# Side-chain swaps in a nanobody against an Actinomycetes sugar transferase

The target, a sugar transferase from Actinomycetes (possibly a single domain of it): MTLRTDSNRSLRILDLAVVGLTSPGWGPLLAGCALLCRVAQGAPVIFTQERAGLHAEPFTAYKFRTMINDADSYLDDSGAPTRQRVTPTGALLRRTGLDELPQIANVIRGDMSLVGPRPVLPSWVDRFPEGASHPRFRTRPGLTGLAQIAGRNTVLWSERLTLDTRWSDTASVRLYLSTLLRTPLALLRPTVSADRNAHAVDDLQQPA

The starting nanobody: EVQLVESGGGLVQAGGSLRLSCVASGITISFRRLAWYRQPPGNERDWVATINGGKTYYADSVKGRFTVSRDNAKNTLYLQMNSLEPEDTATYYCWDNYFDIWGQGTLVTVSS

The predicted pose of the binder on its target:
Amino acid sequence: MTLRTDSNRSLRILDLAVVGLTSPGWGPLLAGCALLCRVAQGAPVIFTQERAGLHAEPFTAYKFRTMINDADSYLDDSGAPTRQRVTPTGALLRRTGLDELPQIANVIRGDMSLVGPRPVLPSWVDRFPEGASHPRFRTRPGLTGLAQIAGRNTVLWSERLTLDTRWSDTASVRLYLSTLLRTPLALLRPTVSADRNAHAVDDLQQPA
Amino acid sequence: EVQLVESGGGLVQAGGSLRLSCVASGITISFRRLAWYRQPPGNERDWVATINGGKTYYADSVKGRFTVSRDNAKNTLYLQMNSLEPEDTATYYCWDNYFDIWGQGTLVTVSS
């Protein structure tokens, strides 16, 4: 059972092939969303954020900007917003998941796969069991994945990590393709929030 | 054709040092994300170290003892292993992130 790395090689080839073959679809969609963001919200169109990827190594994730330019200036002392900061265009992009469409560039670069554990903020790494050694970090993070398509039944972080671990332990071409095919069905459901990580109940930091 | 060829493995006493090399062909290693993994006998392949651009990352078990580096002129990735322990006995592999390609491996045996 030393062959998980060989499965990952097949999955990398599939990532590049799927991205290439589907480019007549996502290419115009990316351009259309970029134009919409530029016209409706102005510059900048792209927002970047550092995320923890393979082996918990940081990488720069690309997204469409979905908030007003000075969003941080509208937080009170507790960190709560003093006004609506998500733009109407931003809300649509978040609801459809299209705000993450620029992350196809991350897939091409090898920072991400199409399928894998959702990339988290680096500040979350130490909250996971075993920290950076957690099994979820043994594969590239993904745009979609087992936890992402599971929807509301992964409310707890421990449940999400169970699914992430299952992916890392059992990744295969069949599971990859199954997950990709199931992703459109998951996208048709309304999201509970703009950030799926924001809905997770943090049950990971148990007293020693 | 992209190939990675490891060399420099062998038998070494505990506390000793060894330098592994991985010569790349078919790609230029500059600025690429490259890594070393190891597979101890009878165990799964474990990540050891990564070099990505100008930054390096290490597994906790090897921090302070191992150093990953590259020589762009020789198109070669290195792993300098110091203060070797019997637990470091494994087949060591180099790996290219972009193409997800592995070398054939080089055996390192650390005797007590």

Both the structures and the binding outcomes were estimated by computation, and neither was measured. Residues are numbered sequentially along each chain, without an antibody numbering scheme.

In the starting model, the site had two distinct parts. Target Leu54, His55, Glu57 and Pro58 met mainly the binder's CDR1, CDR2 and framework, while a basic patch of target Arg9, Arg12 and Arg140 faced CDR3. Each mutant was built from and compared with the working design, meaning the best one up to that point.

## Tyr98 to Arg

Swapping binder Tyr98 to Arg in CDR3 was predicted to impair binding. The backbone hydrogen bond to target Arg12 survived, but binder Asp100 lost its salt bridge to target Arg140. An added positive charge probably sat poorly among the target's arginines, and the working design kept Tyr98.

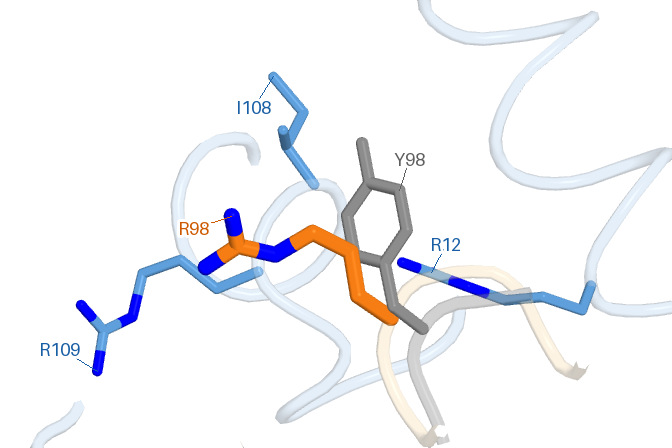
Tyr98 to Arg, with the old side chain in gray, the new one in orange, and target Arg12, Ile108 and Arg109 in blue. Here and below, any dashes link polar atoms that lie close in one sampled model; the text follows the consensus of the predictions, so the two can differ.

## Phe99 to Tyr

Changing binder Phe99 to Tyr left predicted binding about the same. Either ring only grazed target Arg9, so the extra hydroxyl apparently had little to do. Neutral swaps such as this one were not carried forward.

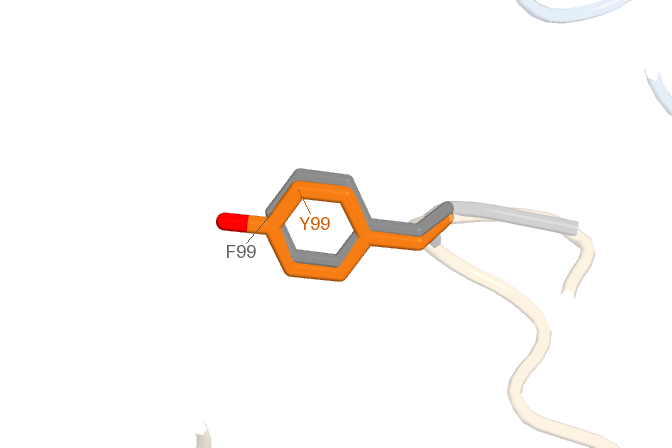
Phe99 to Tyr, with no target residue near enough to draw.

## Arg33 to Asn

Binder Arg33 to Asn, in CDR1, was expected to have little effect on affinity. Arginine had formed a salt bridge with target Glu57, and had both packed against target Leu54 and hydrogen-bonded to its backbone. Asparagine made a hydrogen bond to Glu57, and the pose shifted, moving binder Trp47 from target His55 onto Glu57 and Pro58. These new contacts may have offset the losses.

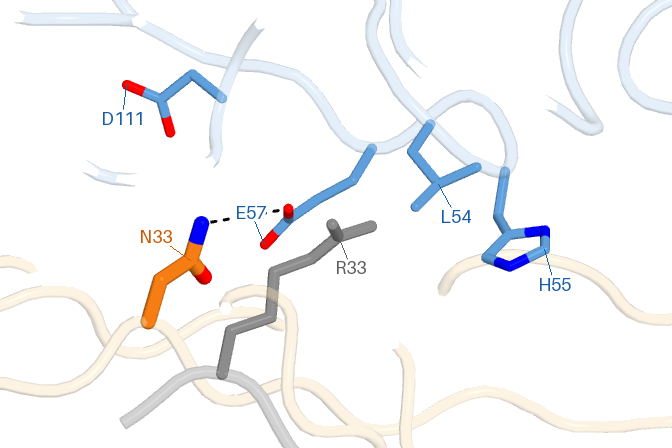
Arg33 to Asn beside target Leu54, His55, Glu57 and Asp111.

## Asn52 to Asp

With binder Asn52 to Asp in CDR2, predicted binding was stronger. Asparagine had lacked a consistent partner, whereas the similarly sized but negative aspartate formed a salt bridge with target Arg109, a likely source of the gain. The pose also moved: binder Arg33 stopped packing against target Leu54 and paired with target Asp111, though it came near the like charge of Arg109. Asp52 entered the working design.

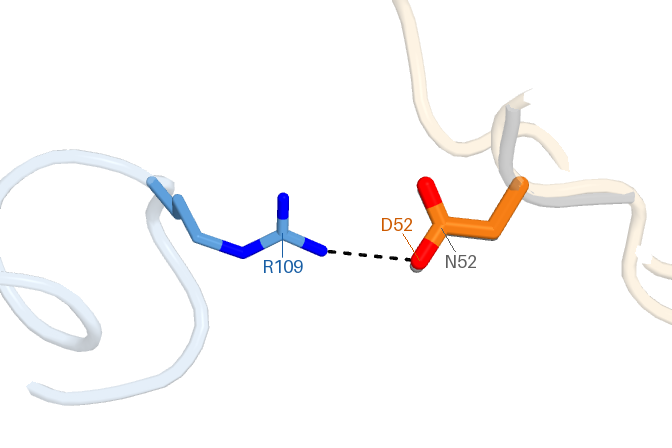
Asn52 to Asp near target Arg109, with the old binder superimposed on the new pose.

## Asn97 to Thr and Tyr98 to Asn

Together, binder Asn97 to Thr and Tyr98 to Asn were expected to reduce affinity sharply. In the working design's shifted pose, Asn97 hydrogen-bonded to the backbone of target Arg109 and, through its own backbone, to target Arg140. Tyr98 lay against target Arg12, Leu16 and Arg109, while its backbone bonded to Arg12 and Arg140. The mutant could not be placed reliably, so its contacts were unknown and neither swap could be blamed alone.

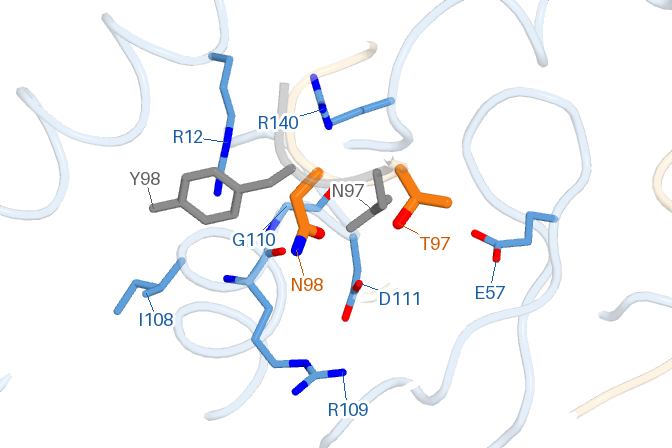
Asn97 to Thr and Tyr98 to Asn, overlaid on the earlier pose near target Arg12, Arg109 and Arg140.

## Asn97 to Thr and Tyr98 to Asp

Pairing binder Asn97 to Thr with Tyr98 to Asp made predicted binding far weaker. Again no dependable pose emerged, even with a negative charge offered to the target's arginines. Losing the aromatic ring may have mattered, but the shared Thr97 could equally have been responsible.

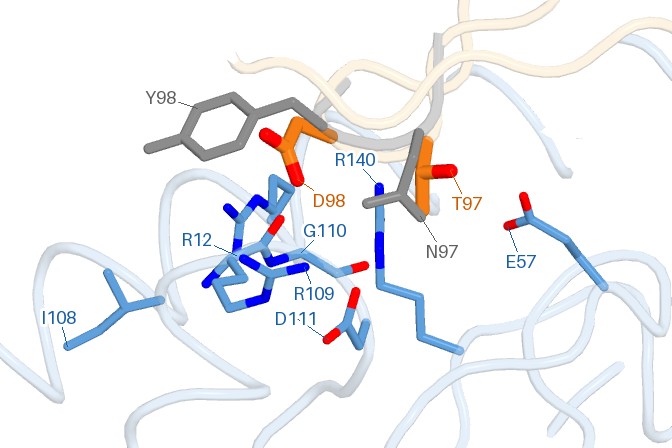
Asn97 to Thr and Tyr98 to Asp, overlaid on the earlier pose near target Arg12, Arg109 and Arg140.

## Arg33 to Ile

Binder Arg33 to Ile was predicted to impair binding severely. Arginine had made salt bridges with target Glu57 and Asp111 and rested against Glu57 and Phe59; with isoleucine, the binder's placement was uncertain. Given the earlier tolerance of asparagine, this acidic spot seemed to need a hydrogen-bond donor, which the isoleucine side chain lacks.

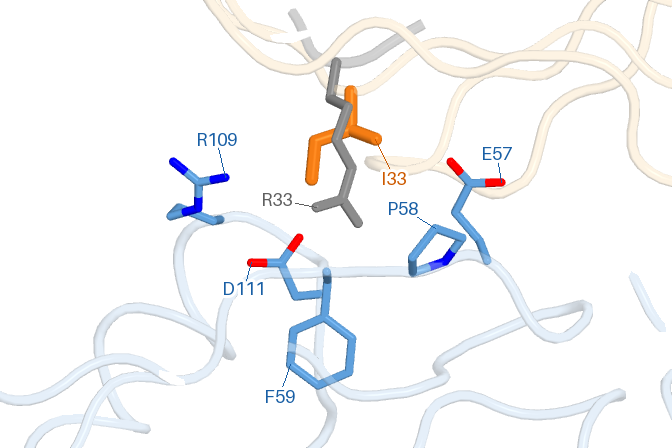
Arg33 to Ile among target Glu57, Pro58, Phe59, Arg109 and Asp111.

## Trp95 to Tyr and Asn97 to Leu

The mutant combining binder Trp95 to Tyr and Asn97 to Leu had much weaker predicted binding. Tryptophan had covered target Leu54, His55 and Glu57; of these, the smaller tyrosine kept only Leu54, although it added a hydrogen bond to target Arg140. Leu97 touched target Gly110 but lost the bond to the Arg109 backbone, and neighboring binder Tyr98 gave up contacts too. Reduced aromatic coverage, lost polarity or both could have been responsible.

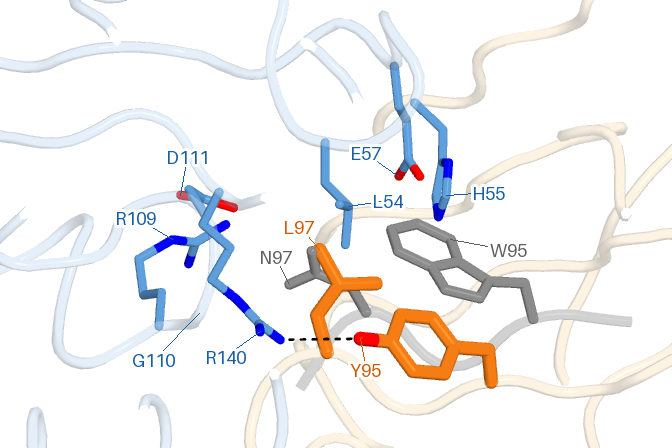
Trp95 to Tyr and Asn97 to Leu near target Leu54, His55, Glu57, Arg109, Gly110 and Arg140.

## Ile101 to Leu

After binder Ile101 to Leu, predicted binding was essentially unchanged. Isoleucine had only brushed target Arg9, and leucine found no lasting contact, consistent with a peripheral position. Binder Asn97 gained a hydrogen bond to target Asp111 without evident benefit.

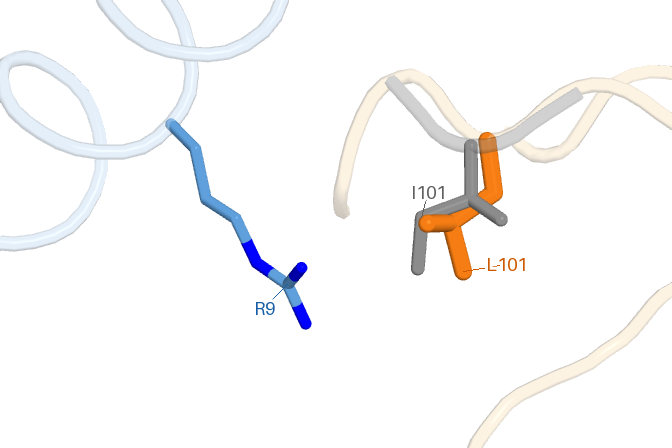
Ile101 to Leu beside target Arg9.

## Arg33 to Gln and Asp100 to Val

Binder Arg33 to Gln with Asp100 to Val was expected to reduce affinity greatly. The swaps removed the charge that paired with target Glu57 and Asp111, along with the carboxylate that hydrogen-bonded to target Asn8 and His55. No trustworthy pose was obtained, and the effects of the two swaps could not be separated.

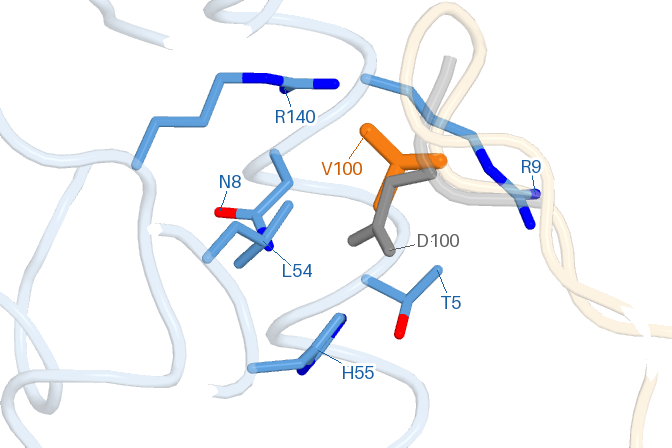
Asp100 to Val, overlaid on the earlier pose near target Asn8, Arg9, Leu54 and His55.

## Arg33 to Asn in the Asp52 background

Binder Arg33 to Asn, now alongside Asp52, left predicted affinity roughly level. Hydrogen bonds replaced the salt bridges to target Glu57 and Asp111, suggesting that a neutral polar side chain could serve here as well as a charged one. The working design retained Arg33.

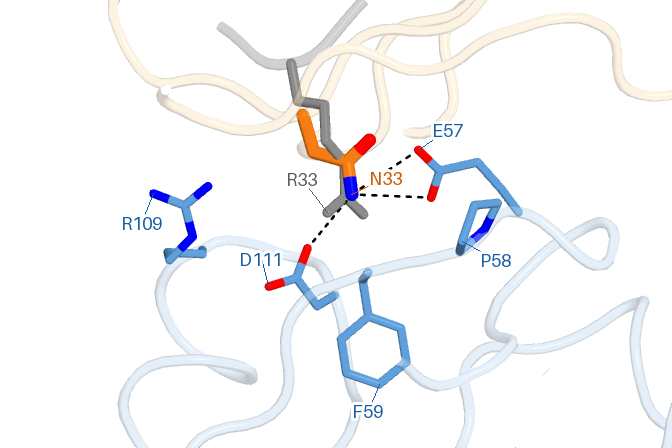
Arg33 to Asn among target Glu57, Pro58, Phe59, Arg109 and Asp111.

## Asp52 to Glu

Lengthening binder Asp52 to Glu made little difference to predicted binding. Either acid formed the salt bridge with target Arg109, so charge appeared to matter more than reach. Asp52 stayed.

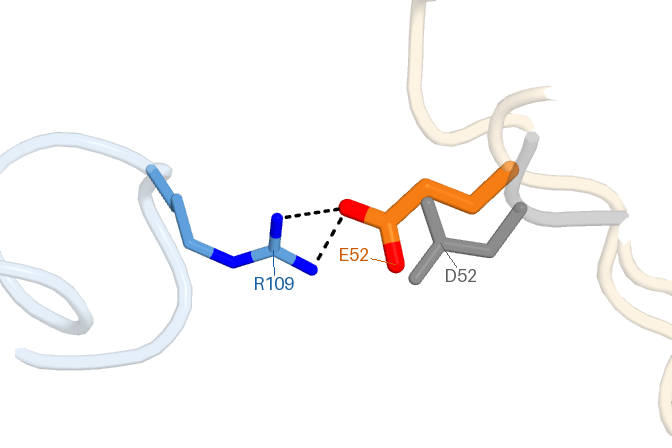
Asp52 to Glu beside target Arg109.

## Tyr57 to Arg

In CDR2, binder Tyr57 to Arg was expected to enhance affinity. In the working design, the tyrosine had no persistent target contact. Arginine formed a salt bridge with target Glu50, hydrogen-bonded to target Thr60 and the Pro58 backbone, and lay along Pro58 and Phe59. Its long chain and charged tip seemed well matched to this strand surface, and Arg57 was carried forward.

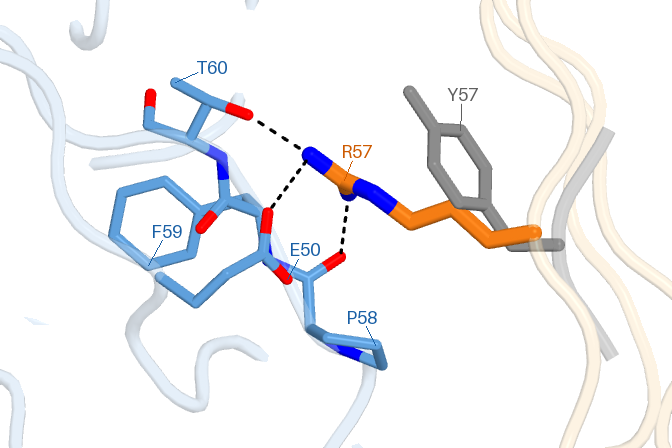
Tyr57 to Arg with target Glu50, Pro58, Phe59 and Thr60.

## Thr56 to Ile and Asn97 to Arg

Combining binder Thr56 to Ile with Asn97 to Arg was predicted to improve binding. Position 56 had no stable target contact before or after. Arg97 gave up asparagine's bond to the target Arg109 backbone but formed salt bridges with target Glu57 and Asp111, packed against Gly110 and Asp111, and kept the backbone bond to Arg140. Binder Arg33 surrendered those acids and settled against target Arg109.

The contacts suggested a useful exchange of salt-bridge partners despite the nearby positive charge of Arg109, but neither swap was tested alone. Both joined the working design.

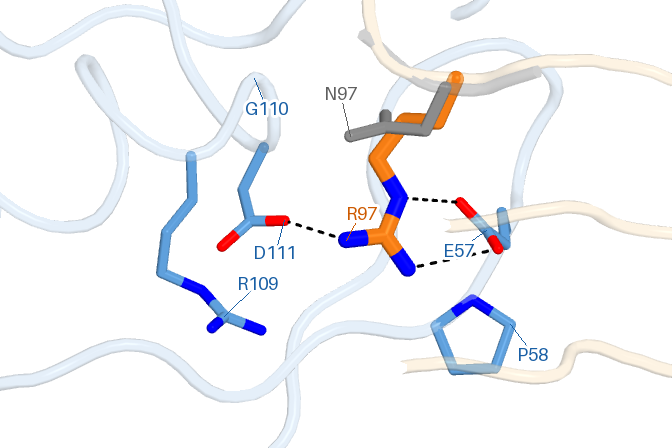
Asn97 to Arg among target Glu57, Pro58, Arg109, Gly110 and Asp111.

## Tyr98 to Phe

Binder Tyr98 to Phe was predicted to leave binding much as it was. Phenylalanine preserved the backbone bonds to target Arg12 and Arg140 and the packing against Arg12 and Arg109, and it also reached target Leu16. The hydroxyl therefore looked dispensable, though the working design kept tyrosine.

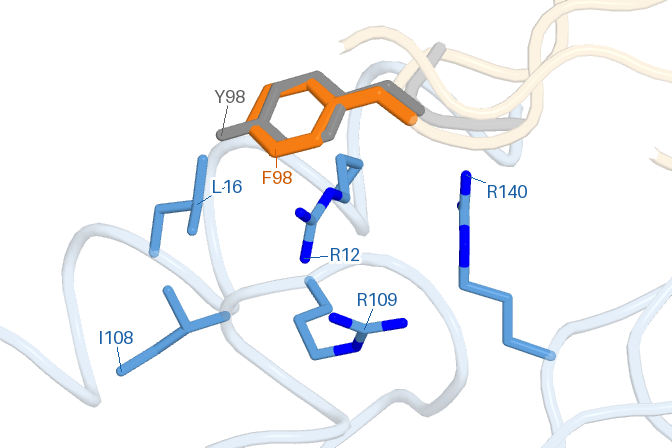
Tyr98 to Phe with target Arg12, Leu16, Ile108, Arg109 and Arg140.

## Arg57 to Gln and Arg97 to Ser

With binder Arg57 to Gln and Arg97 to Ser, predicted binding was far weaker. Gln57 made only a hydrogen bond to target Glu50, and Ser97 retained only the backbone bond to target Arg140. Binder Arg33 reclaimed target Glu57 and Asp111, which apparently could not compensate. The result supported the value of the arginines as a pair without revealing each one's share.

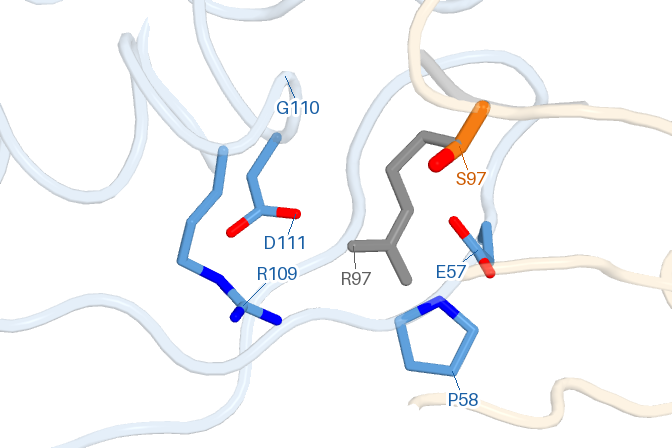
Arg97 to Ser among target Glu57, Pro58, Arg109, Gly110 and Asp111.

## Asp100 to Trp

Enlarging binder Asp100 to Trp was expected to reduce affinity. Aspartate had hydrogen-bonded to target Asn8 and His55 and, through its backbone, to Arg9. Tryptophan spread across target Asn8, Arg9, Arg12, Leu54 and Arg140 but made none of those bonds. Broader packing seemed a poor substitute for that polar fit.

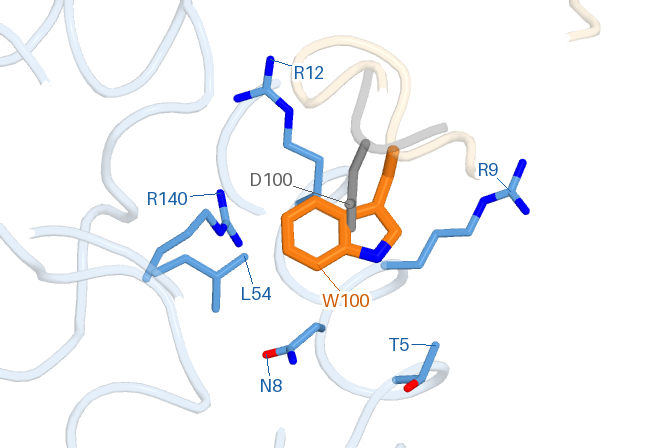
Asp100 to Trp near target Asn8, Arg9, Arg12, Leu54 and Arg140, with the old binder superimposed on the new pose.

## Asp100 to Glu

The swap of binder Asp100 to Glu was predicted to impair binding. Glutamate gained a salt bridge with target Arg140 but lost the hydrogen bonds to target Asn8, His55 and Arg9. In contrast to binder position 52, keeping the charge was insufficient, probably because those bonds depended on aspartate's shorter length. Asp100 remained.

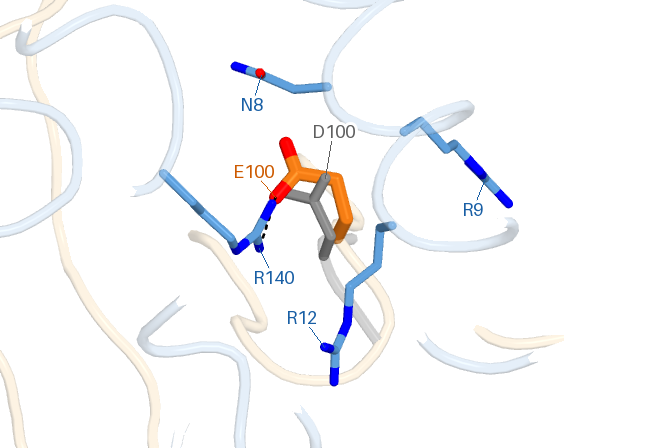
Asp100 to Glu near target Asn8, Arg9, Arg12 and Arg140, with the old binder superimposed on the new pose.

## The final design and what the target favored

The best design overall carried Asn52 to Asp, Thr56 to Ile, Tyr57 to Arg and Asn97 to Arg, and its predicted binding was far stronger than that of the starting nanobody. Its interface was modelled with confidence.

The final sequence: EVQLVESGGGLVQAGGSLRLSCVASGITISFRRLAWYRQPPGNERDWVATIDGGKIRYADSVKGRFTVSRDNAKNTLYLQMNSLEPEDTATYYCWDRYFDIWGQGTLVTVSS

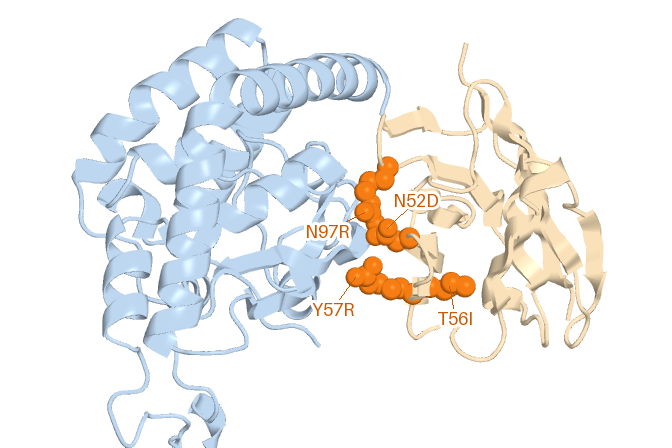
The whole final complex, with the target in pale blue, the binder in pale orange and the side chains that differ from the start as orange spheres.

The predictions favored charges matched to their local partners: an acid of either length at binder position 52 for target Arg109, and arginine at binder position 57 for target Glu50 and the neighboring strand. Arginine at binder position 97, facing target Glu57 and Asp111, was also favored, although it was introduced only together with Ile56.

Elsewhere on the binder, they favored Tyr or Phe at 98 against target Arg12 and Arg109, aspartate at 100 for target Asn8 and His55, and a hydrogen-bond donor, Arg or Asn, at 33. Binder Tyr37, Trp47 and Trp95 supplied aromatic packing over the target stretch from Leu54 to Pro58, though none was tested alone. Conservative swaps at binder positions 99 and 101 mattered little.

The predictions argued against isoleucine at binder position 33, arginine at 98, and the longer Glu or Trp at 100. With less certainty, because the swaps came in pairs, they also disfavored Thr, Leu or Ser at 97 and small polar residues at 98. On this mixed acidic and basic surface, a charge appeared useful only where it could reach a partner without disrupting the surrounding fit.